Designing a binder for a haloacid dehalogenase from Thermoprotei

How does a small protein hold a surface that is greasy in one place and strongly charged in the next? That is the chemical problem here. The target, a haloacid dehalogenase from Thermoprotei, offers a floor of aliphatic side chains, two exposed tyrosines, and a rim rich in arginine. Greasy residues suit the first, but the arginines call for polar or acidic partners, and the two kinds of ground lie close together.

The target's sequence: MLLPPGRVYVFDVDGVLVDASERLREALERVGARGASSPDELEPWARQRFWELFLSEELLALDRPREVGIRLLLDRLGRGVVLVLTGRPYRLYRVTLRELSGFGVPVEKVILSMRPRGDRRRDVEFKASVLARIPDVAEVHDDEPGVLEAARRLHPGARLFLHRGDSYELVP
The 70-residue binder we start from: DDDDDFIEFLQEMLDDMDDDDENEYIEVLLILIALRAHGLSTKKDAIELARKNFDKEALKKFLRAIRRYR

This is the structural model for those sequences.
């Protein structure tokens, strides 16, 4: 078994390091769903188009730094290994590095892990598959409760941070 | 710095991998984590970490993945 000597601190991008709320609003508006608050409210034919827009370089330009998450990441760099784990597809690798760097994340000091080419698993399933292989996860920071539920089962000793708005809460 | 080149090679390899269960995604990720945790950065360091910690099959996959790095 490979075991890293330091502890790993896991951070999502969207909703943790990046405020994607304007990108979400714009993508929903473009598929004619201005009143919706999530893609789960979309008809199936609109949902595919939504994801194409939401995960486009054009719309990534609407992102803002999420200072709460970035401050936590910077603090954890002094304590151990920071893994940035995102469901964003690999094709967004370079634009994601530029975005994070522009927001003050020292991208040369973190590990960025993205959804591999062709991976069509749900976000929770993808992230769980990665977390299952890391021996010592100290913290998981995500805005999706399902990811944190998986993290709790896989790493019972980890501290789990549910990020919302301009804040977060530690979940049991 | 030449040390940064190998880390960057692994990082780009990690992000370019497909979803094939037989790929080296996890092996590369675990070595990156170990290199960072130990403050190490070279191909030689990575091979030593892999030899100490991987079973035969994982080691073979990792060594194959990094073969083309000079």
């Amino acid at each position: 078994m490979l075991l890293p000597p330091g502890r790993v601190y896991v951070f999502d991008v969207d909703g943790v390091l990046v405020d994607a709320s304007e990108r979400l609003r714009e993508a929903l508006e473009r598929v004619g769903a201005r009143g919706a608050s999530s893609p789960d409210e979309l008809e199936p034919w609109a949902r595919q188009r939504f994801w194409e827009l939401f995960l486009s370089e054009e719309l990534l330009a609407l992102d803002r730094p999420r200072e709460v998450g970035i401050r936590l990441l910077l603090d954890r760099l002094g304590r151990g290994v920071v893994l940035v784990l995102t469901g964003r597809p690999y094709r967004l690798y370079r634009v994601t590095l530029r975005e994070l760097s522009g927001f003050g994340v020292p991208v040369e000091k973190v590990i960025l892990s993205m959804r591999p080419r062709g991976d069509r698993r749900r976000d929770v399933e993808f992230k769980a598959s990665v977390l299952a292989r890391i021996p010592d996860v100290a913290e998981v920071h995500d805005d999706e409760p399902g990811v944190l539920e998986a993290a709790r089962r896989l790493h019972p000793g980890a501290r789990l941070f549910l990020h919302r708005g301009d804040s977060y809460e530690l979940v049991p | 710095d030449d040390d940064d080149d190998f880390i960057e090679f692994l990082q780009e390899m990690l992000d370019d991998m497909d979803d094939d269960d037989e790929n080296e995604y996890i092996e590369v990720l675990l070595i990156l984590i170990a290199l960072r945790a130990h403050g190490l950065s070279t191909k030689k360091d990575a091979i030593e970490l892999a030899r100490k910690n991987f079973d035969k099959e994982a080691l073979k996959k990792f060594l194959r993945a990094i073969r083309r790095y000079r």

On the target, L2, L3, V81, I111, L112 and I134 supply the grease, Y90 and Y93 the aromatic rings, and R94, R117, R121 and R133 the positive charge. The binder answers with helix 1 (Q11, E12, L14, D15), a loop (M17 to D19) that meets R117, helix 2 (Y25 to R36) across the middle, and N53 on helix 3 near L2.

Nothing described here has been made or tested in a laboratory: the structures are computed, and every effect on binding is a prediction. Each mutant is compared with the working design, the best found so far.

Q: I'm sorry to bother you, but could you say whether N53Y, on the binder's helix 3, is a favourable change for binding the target?
A: Neutral, by prediction; the working design stays as it is. N53 packs on the target's L2, and Y53 reaches L2 and L3. The larger ring finds one more greasy neighbour, yet that seems to add little at this edge of the interface.

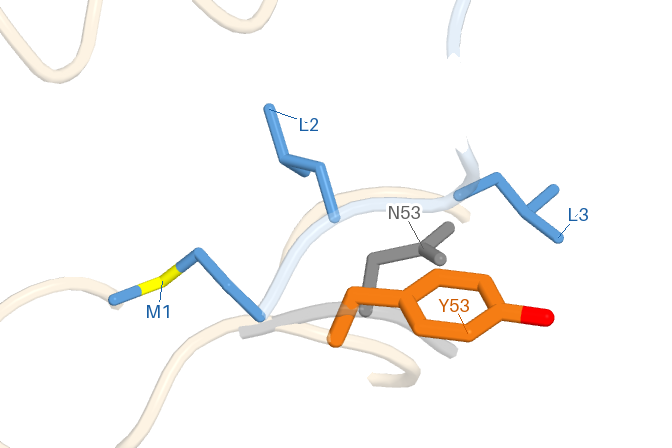
The N53Y substitution, with target residues M1, L2 and L3; old side chain gray, new one orange, target blue. Here and below, any dashes link polar atoms that lie close in one sampled model; the text counts only contacts that most of the models share.

Q: Were the binder to carry R36Y, in helix 2, how would it fare against the target relative to the working design?
A: Likely on par with it, so the substitution is not kept. R36 packs on V81, K109 and I111, and its side chain hydrogen-bonds to the backbone of E108. Y36 does all of this too, which may be why so different a side chain is tolerated. L30 loses its contact with L2.

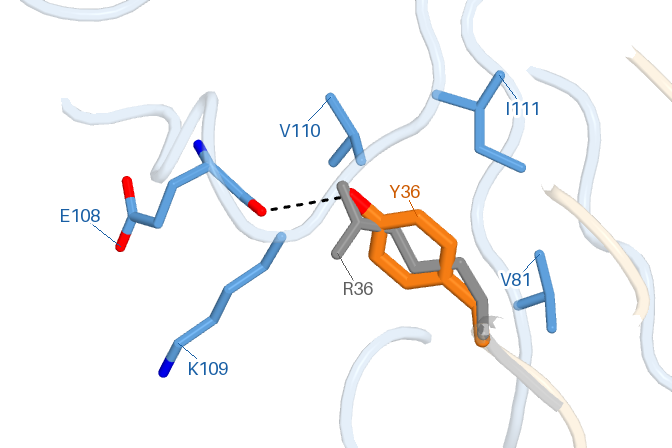
The R36Y substitution, with target residues V81, E108, K109, V110 and I111.

Q: Would you be able to tell me whether E12I/R36M, one substitution in each of helices 1 and 2, damages the interface between this binder and the target?
A: Yes, binding likely suffers, and by a large margin; the working design stands. E12 packs on Y93 and forms a salt bridge with R94, which isoleucine cannot do. Methionine likewise cannot make R36's hydrogen bond to E108. The model gives no placement of this mutant that can be trusted, so the pair alone cannot tell us which change matters more.

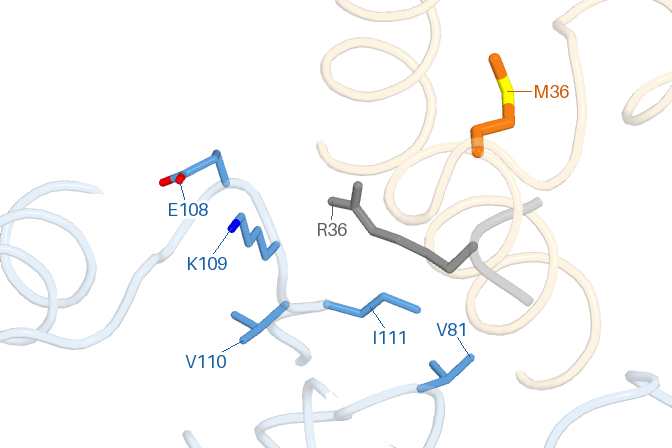
The R36M substitution from the E12I/R36M pair, laid onto the earlier design's pose, with target residues V81, E108, K109, V110 and I111.

Q: After R36M alone, with E12 left in place, how well does this binder bind?
A: Probably far less well than before, and the substitution is dropped. So R36M is enough by itself to bring a large predicted loss, while the share of E12I remains unknown. Again no reliable pose emerges. Tyrosine is tolerated here and methionine is not, which suggests that position 36 needs a polar group for E108's backbone, not a positive charge as such.

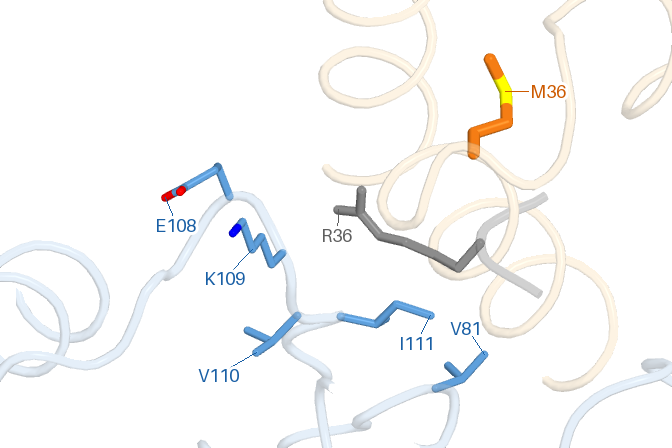
The R36M substitution alone, laid onto the earlier design's pose, with target residues V81, E108, K109, V110 and I111.

Q: Would you be so kind as to tell me whether the M17I/L32M mutant, changed in the loop and in helix 2, binds the target more tightly or more loosely than the working design does?
A: More tightly, by prediction, and both substitutions are carried forward. M17 shares a backbone hydrogen bond with R117; I17 only grazes P116 and R117. M32 still packs on I111, as L32 did. Elsewhere D16 gives up its salt bridge with R117, while E22 gains one with R121 and a hydrogen bond to S129. That new charge pairing may help, but the two substitutions cannot be credited separately.

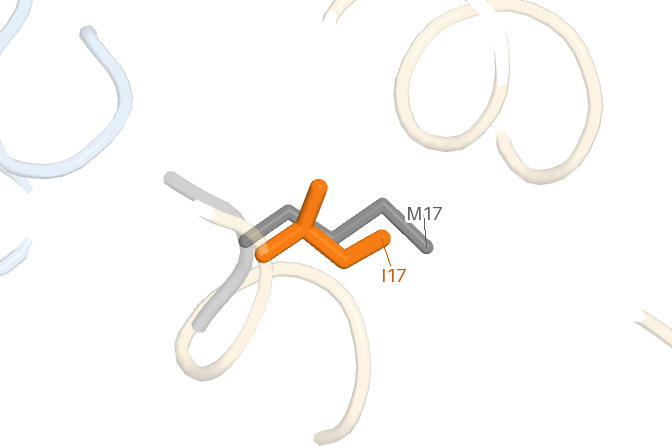
The M17I substitution in the binder's loop; no target residue lies close enough to be drawn.

Q: Would L14A/D19E, in helix 1 and the loop, tighten or loosen the grip on the target?
A: Loosen it, very probably by a lot, so neither is kept. L14 now packs on Y90, and A14 only skims it. D19 shares a backbone hydrogen bond with R117 and packs on G118 and D119; E19 keeps only G118. A smaller greasy side chain and a disturbed loop could each contribute, and this mutant does not separate them.

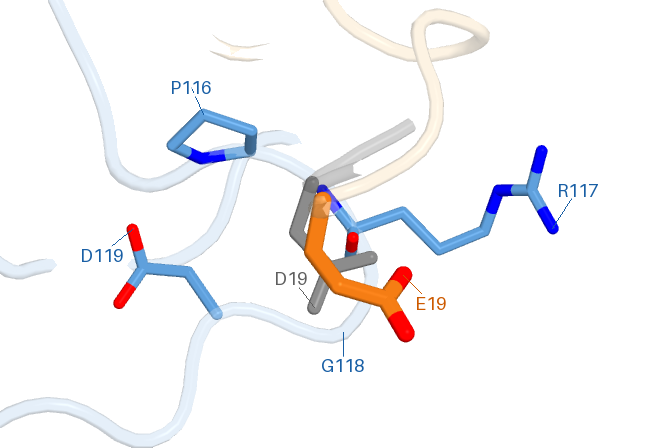
The D19E substitution, with target residues P116, R117, G118 and D119.

Q: Could you say whether D18W/H38F, in the loop and in helix 2, is a favourable change for binding the target?
A: Neither favourable nor harmful, the prediction says, and the working design is unchanged. D18 lightly touches P116 and R117, while W18 packs on both and on Y90. F38 still packs on L3 and P4 but loses H38's hydrogen bond to P4's backbone. D19 also loses its contacts with R117, G118 and D119. Gains and losses may simply offset one another.

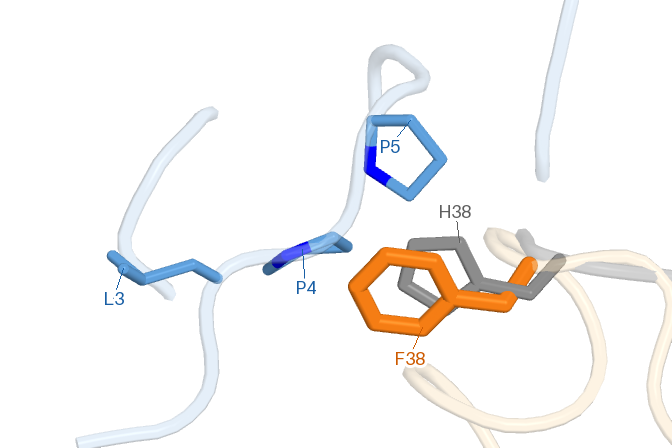
The H38F substitution, with target residues L3, P4 and P5.

Q: Were the binder to carry I17K in its loop, how would it fare relative to the working design?
A: Likely about equally well, so I17 stays. K17 recovers the backbone hydrogen bond with R117, and D15 regains Y93 and the backbone of M114. Against that, L14, D15 and Y25 all lose their packing on Y90. The exchange looks roughly even, and the side chain at 17 seems to matter little.

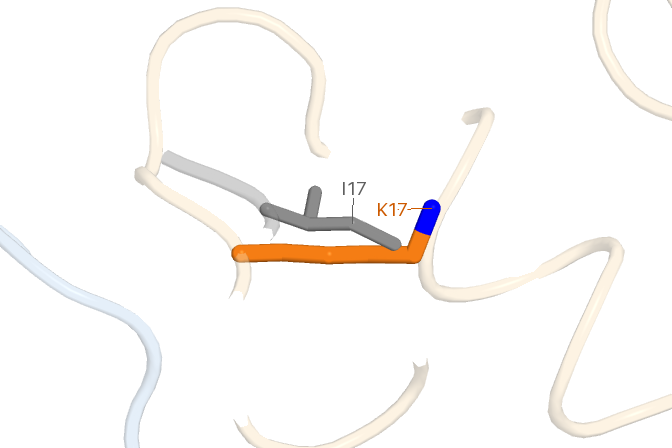
The I17K substitution in the binder's loop; no target residue lies close enough to be drawn.

Q: Does Q11V/A37V, in helices 1 and 2, damage the interface between this binder and the target?
A: Yes, binding likely suffers badly, and the mutant is set aside. Q11 packs on Y93 and L112, and its side chain hydrogen-bonds to L112's backbone. V11 packs on Y90 and Y93 but cannot make that bond, a plausible cause of harm. V37 actually gains packing on P4 and V81. Since the two came together, the blame cannot be assigned firmly.

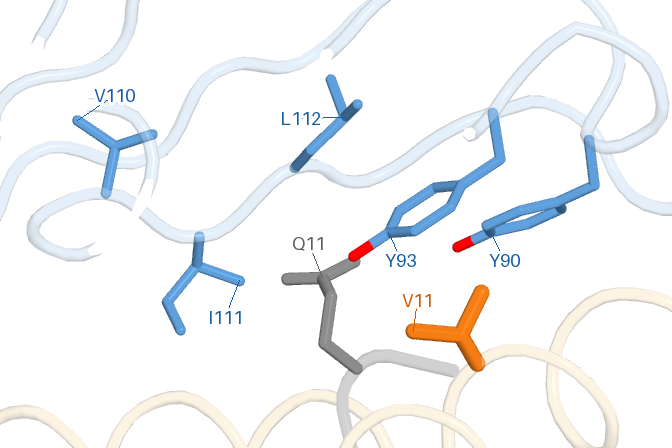
The Q11V substitution, with target residues Y90, Y93, V110, I111 and L112.

Q: After L29A, in the middle of helix 2, how well does this binder bind?
A: Probably much less well than before; L29 is retained. In the working design L29 packs on S113, and for A29 the model offers no dependable pose. Alanine is much smaller and may leave a gap, but one contact with S113 hardly explains so large a fall.

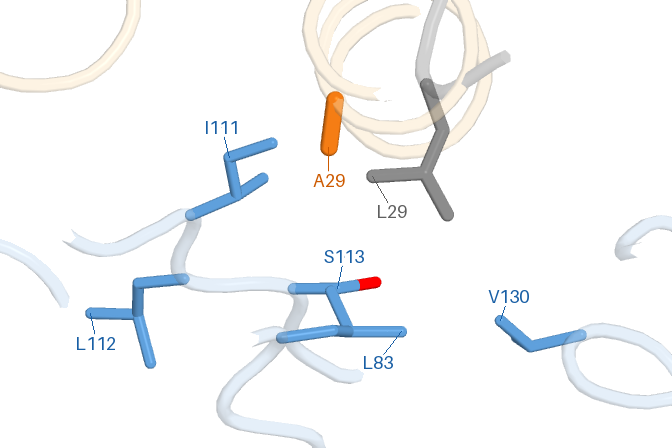
The L29A substitution, with target residues L83, I111, L112, S113 and V130.

Q: And the L29Q/K52S mutant, which keeps length at 29 but makes it polar, and also changes helix 3: does it bind more tightly or more loosely than the working design?
A: More loosely, unfortunately, and by a wide predicted margin, so it goes no further. Neither new side chain can be placed with confidence. K52 only brushes M1 to begin with. Together with L29A, the result suggests that position 29 wants both bulk and grease, though K52S shares this test.

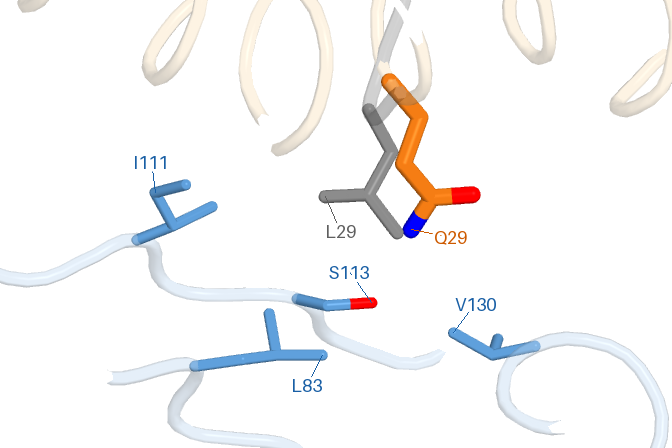
The L29Q substitution, laid onto the earlier design's pose, with target residues L83, I111, S113 and V130.

Q: Would D15F/L30W, an aromatic ring added to each of helices 1 and 2, tighten or loosen the grip on the target?
A: Loosen it, the prediction says, and the working design holds its place. F15 packs on Y90, Y93, L112 and M114, more than D15 touches. But W30 only grazes R133 and P135, where L30 packs on R133 and I134, and both L14 and Y25 lose Y90. The bulky rings may crowd their neighbours; which one does the harm is not settled.

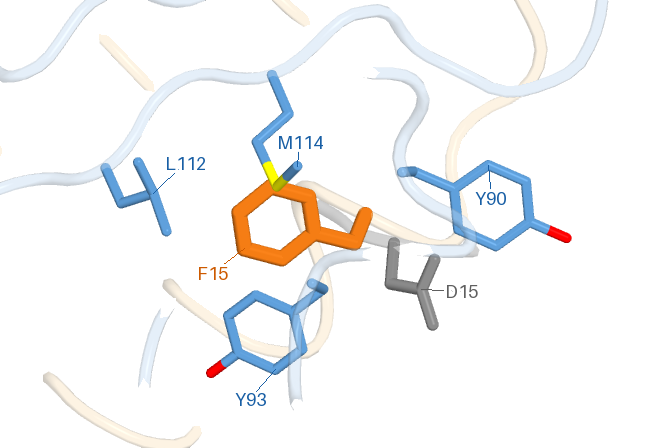
The D15F substitution, with target residues Y90, Y93, L112 and M114.

Q: Could I trouble you to say whether L14K/K52L, in helices 1 and 3, is favourable for binding?
A: No, strongly unfavourable by prediction, and L14 and K52 remain. K14 gains a hydrogen bond to L112's backbone but gives up L14's packing on Y90. Y25 loses Y90 and P116, and L29 loses S113. Putting a charge where a greasy side chain sat may explain this, although K52L, which finds no lasting contact, is present too.

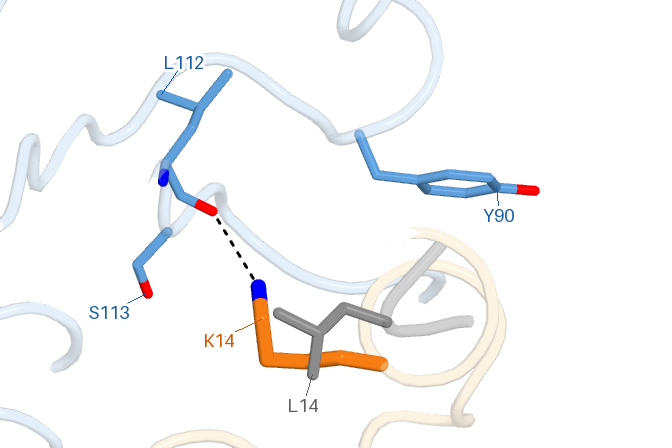
The L14K substitution, with target residues Y90, L112 and S113.

Q: Were the binder to carry N23D, near the start of helix 2, how would it fare against the working design?
A: Likely better, and D23 joins the working design. N23 makes a hydrogen bond to R133; D23 makes a salt bridge with the same arginine. This is a single substitution, so the predicted gain is its own, and the added negative charge facing a positive one is the likely reason.

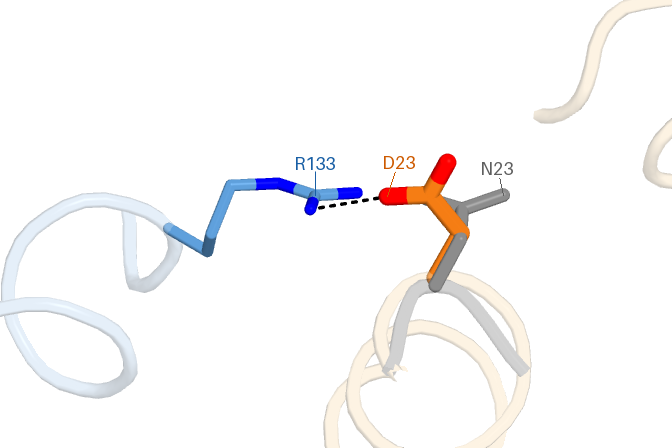
The N23D substitution, with target residue R133.

Q: Would Q11M/M32Q, in helices 1 and 2, damage the interface?
A: Yes, binding likely suffers severely, and both are dropped. M11 still packs on Y93 but loses L112, including the hydrogen bond to its backbone. Q32 keeps I111, though a polar side chain suits that greasy neighbour less well. As with Q11V, the bond to L112 disappears and the prediction falls, but again a second substitution clouds the verdict.

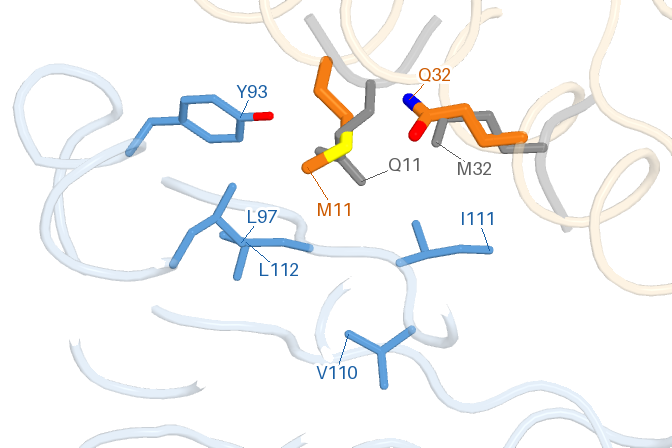
The Q11M and M32Q substitutions, with target residues Y93, L97, V110, I111 and L112.

Q: After E12D/D15A, both in helix 1, how well does this binder bind?
A: Probably better than before, and both are carried forward. D12 keeps the salt bridge with R94 and hydrogen-bonds to Y93. A15 gives up D15's links to R117 but packs on Y90 and Y93, where a small apolar side chain may suit the rings. The two gains cannot be told apart.

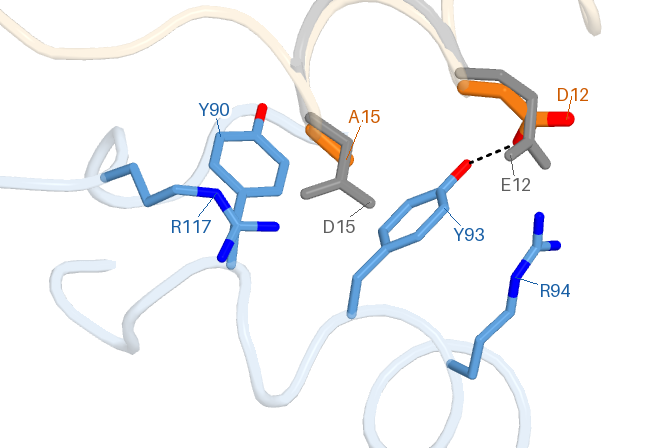
The D15A and E12D substitutions, with target residues Y90, Y93, R94 and R117.

Q: Does the H38G mutant, which strips the side chain from that position in helix 2, bind more tightly or more loosely than the working design?
A: Neither; it is predicted to bind about as well, and H38 stays. H38 packs on P4, and G38 has no lasting contact with the target. Losing that contact costs little, so it probably contributes little.

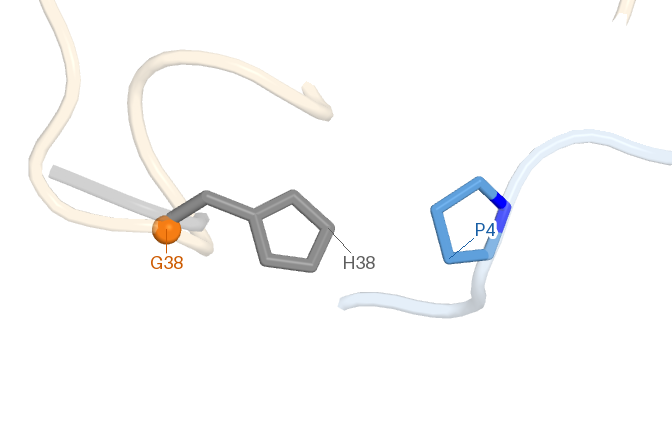
The H38G substitution, with target residue P4.

The overall best is therefore the working design carrying M17I, L32M, N23D, E12D and D15A, predicted to bind far better than the starting binder, with a confidently modelled interface.

The final binder: DDDDDFIEFLQDMLADIDDDDEDEYIEVLLIMIALRAHGLSTKKDAIELARKNFDKEALKKFLRAIRRYR

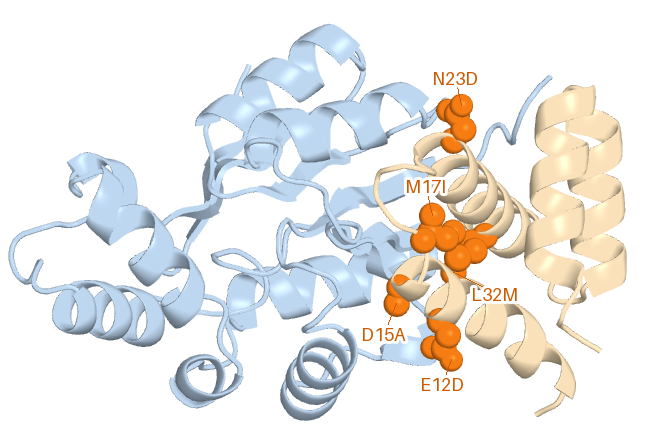
The whole final complex, target pale blue and binder pale orange, with side chains that differ from the start as orange spheres.

What, then, does this target want from a binder? The predictions favor acids facing its arginines: D12 toward R94, E22 toward R121 and, on the clearest evidence, D23 toward R133. They favor a side chain at 36 that can hydrogen-bond to E108's backbone while packing on V81 and I111; arginine and tyrosine serve, methionine does not. Q11 probably matters for its bond to L112's backbone, since both greasy replacements fell badly, though each had company.

In the middle of helix 2, position 29 should stay large and greasy, and M32 and I33 suit I111. L14 probably belongs to the same group, but its substitutions were never tried alone. At 15, a small alanine beside Y90 and Y93 appears in a better mutant and a bulky phenylalanine in a worse one, each alongside another change.

Positions 17, 38 and 53 look forgiving, so effort there is likely to return little. What the predictions advise against is shaving or polarizing the greasy centre, removing the polar groups that reach the target's backbone, and assuming that more contacts must mean better binding.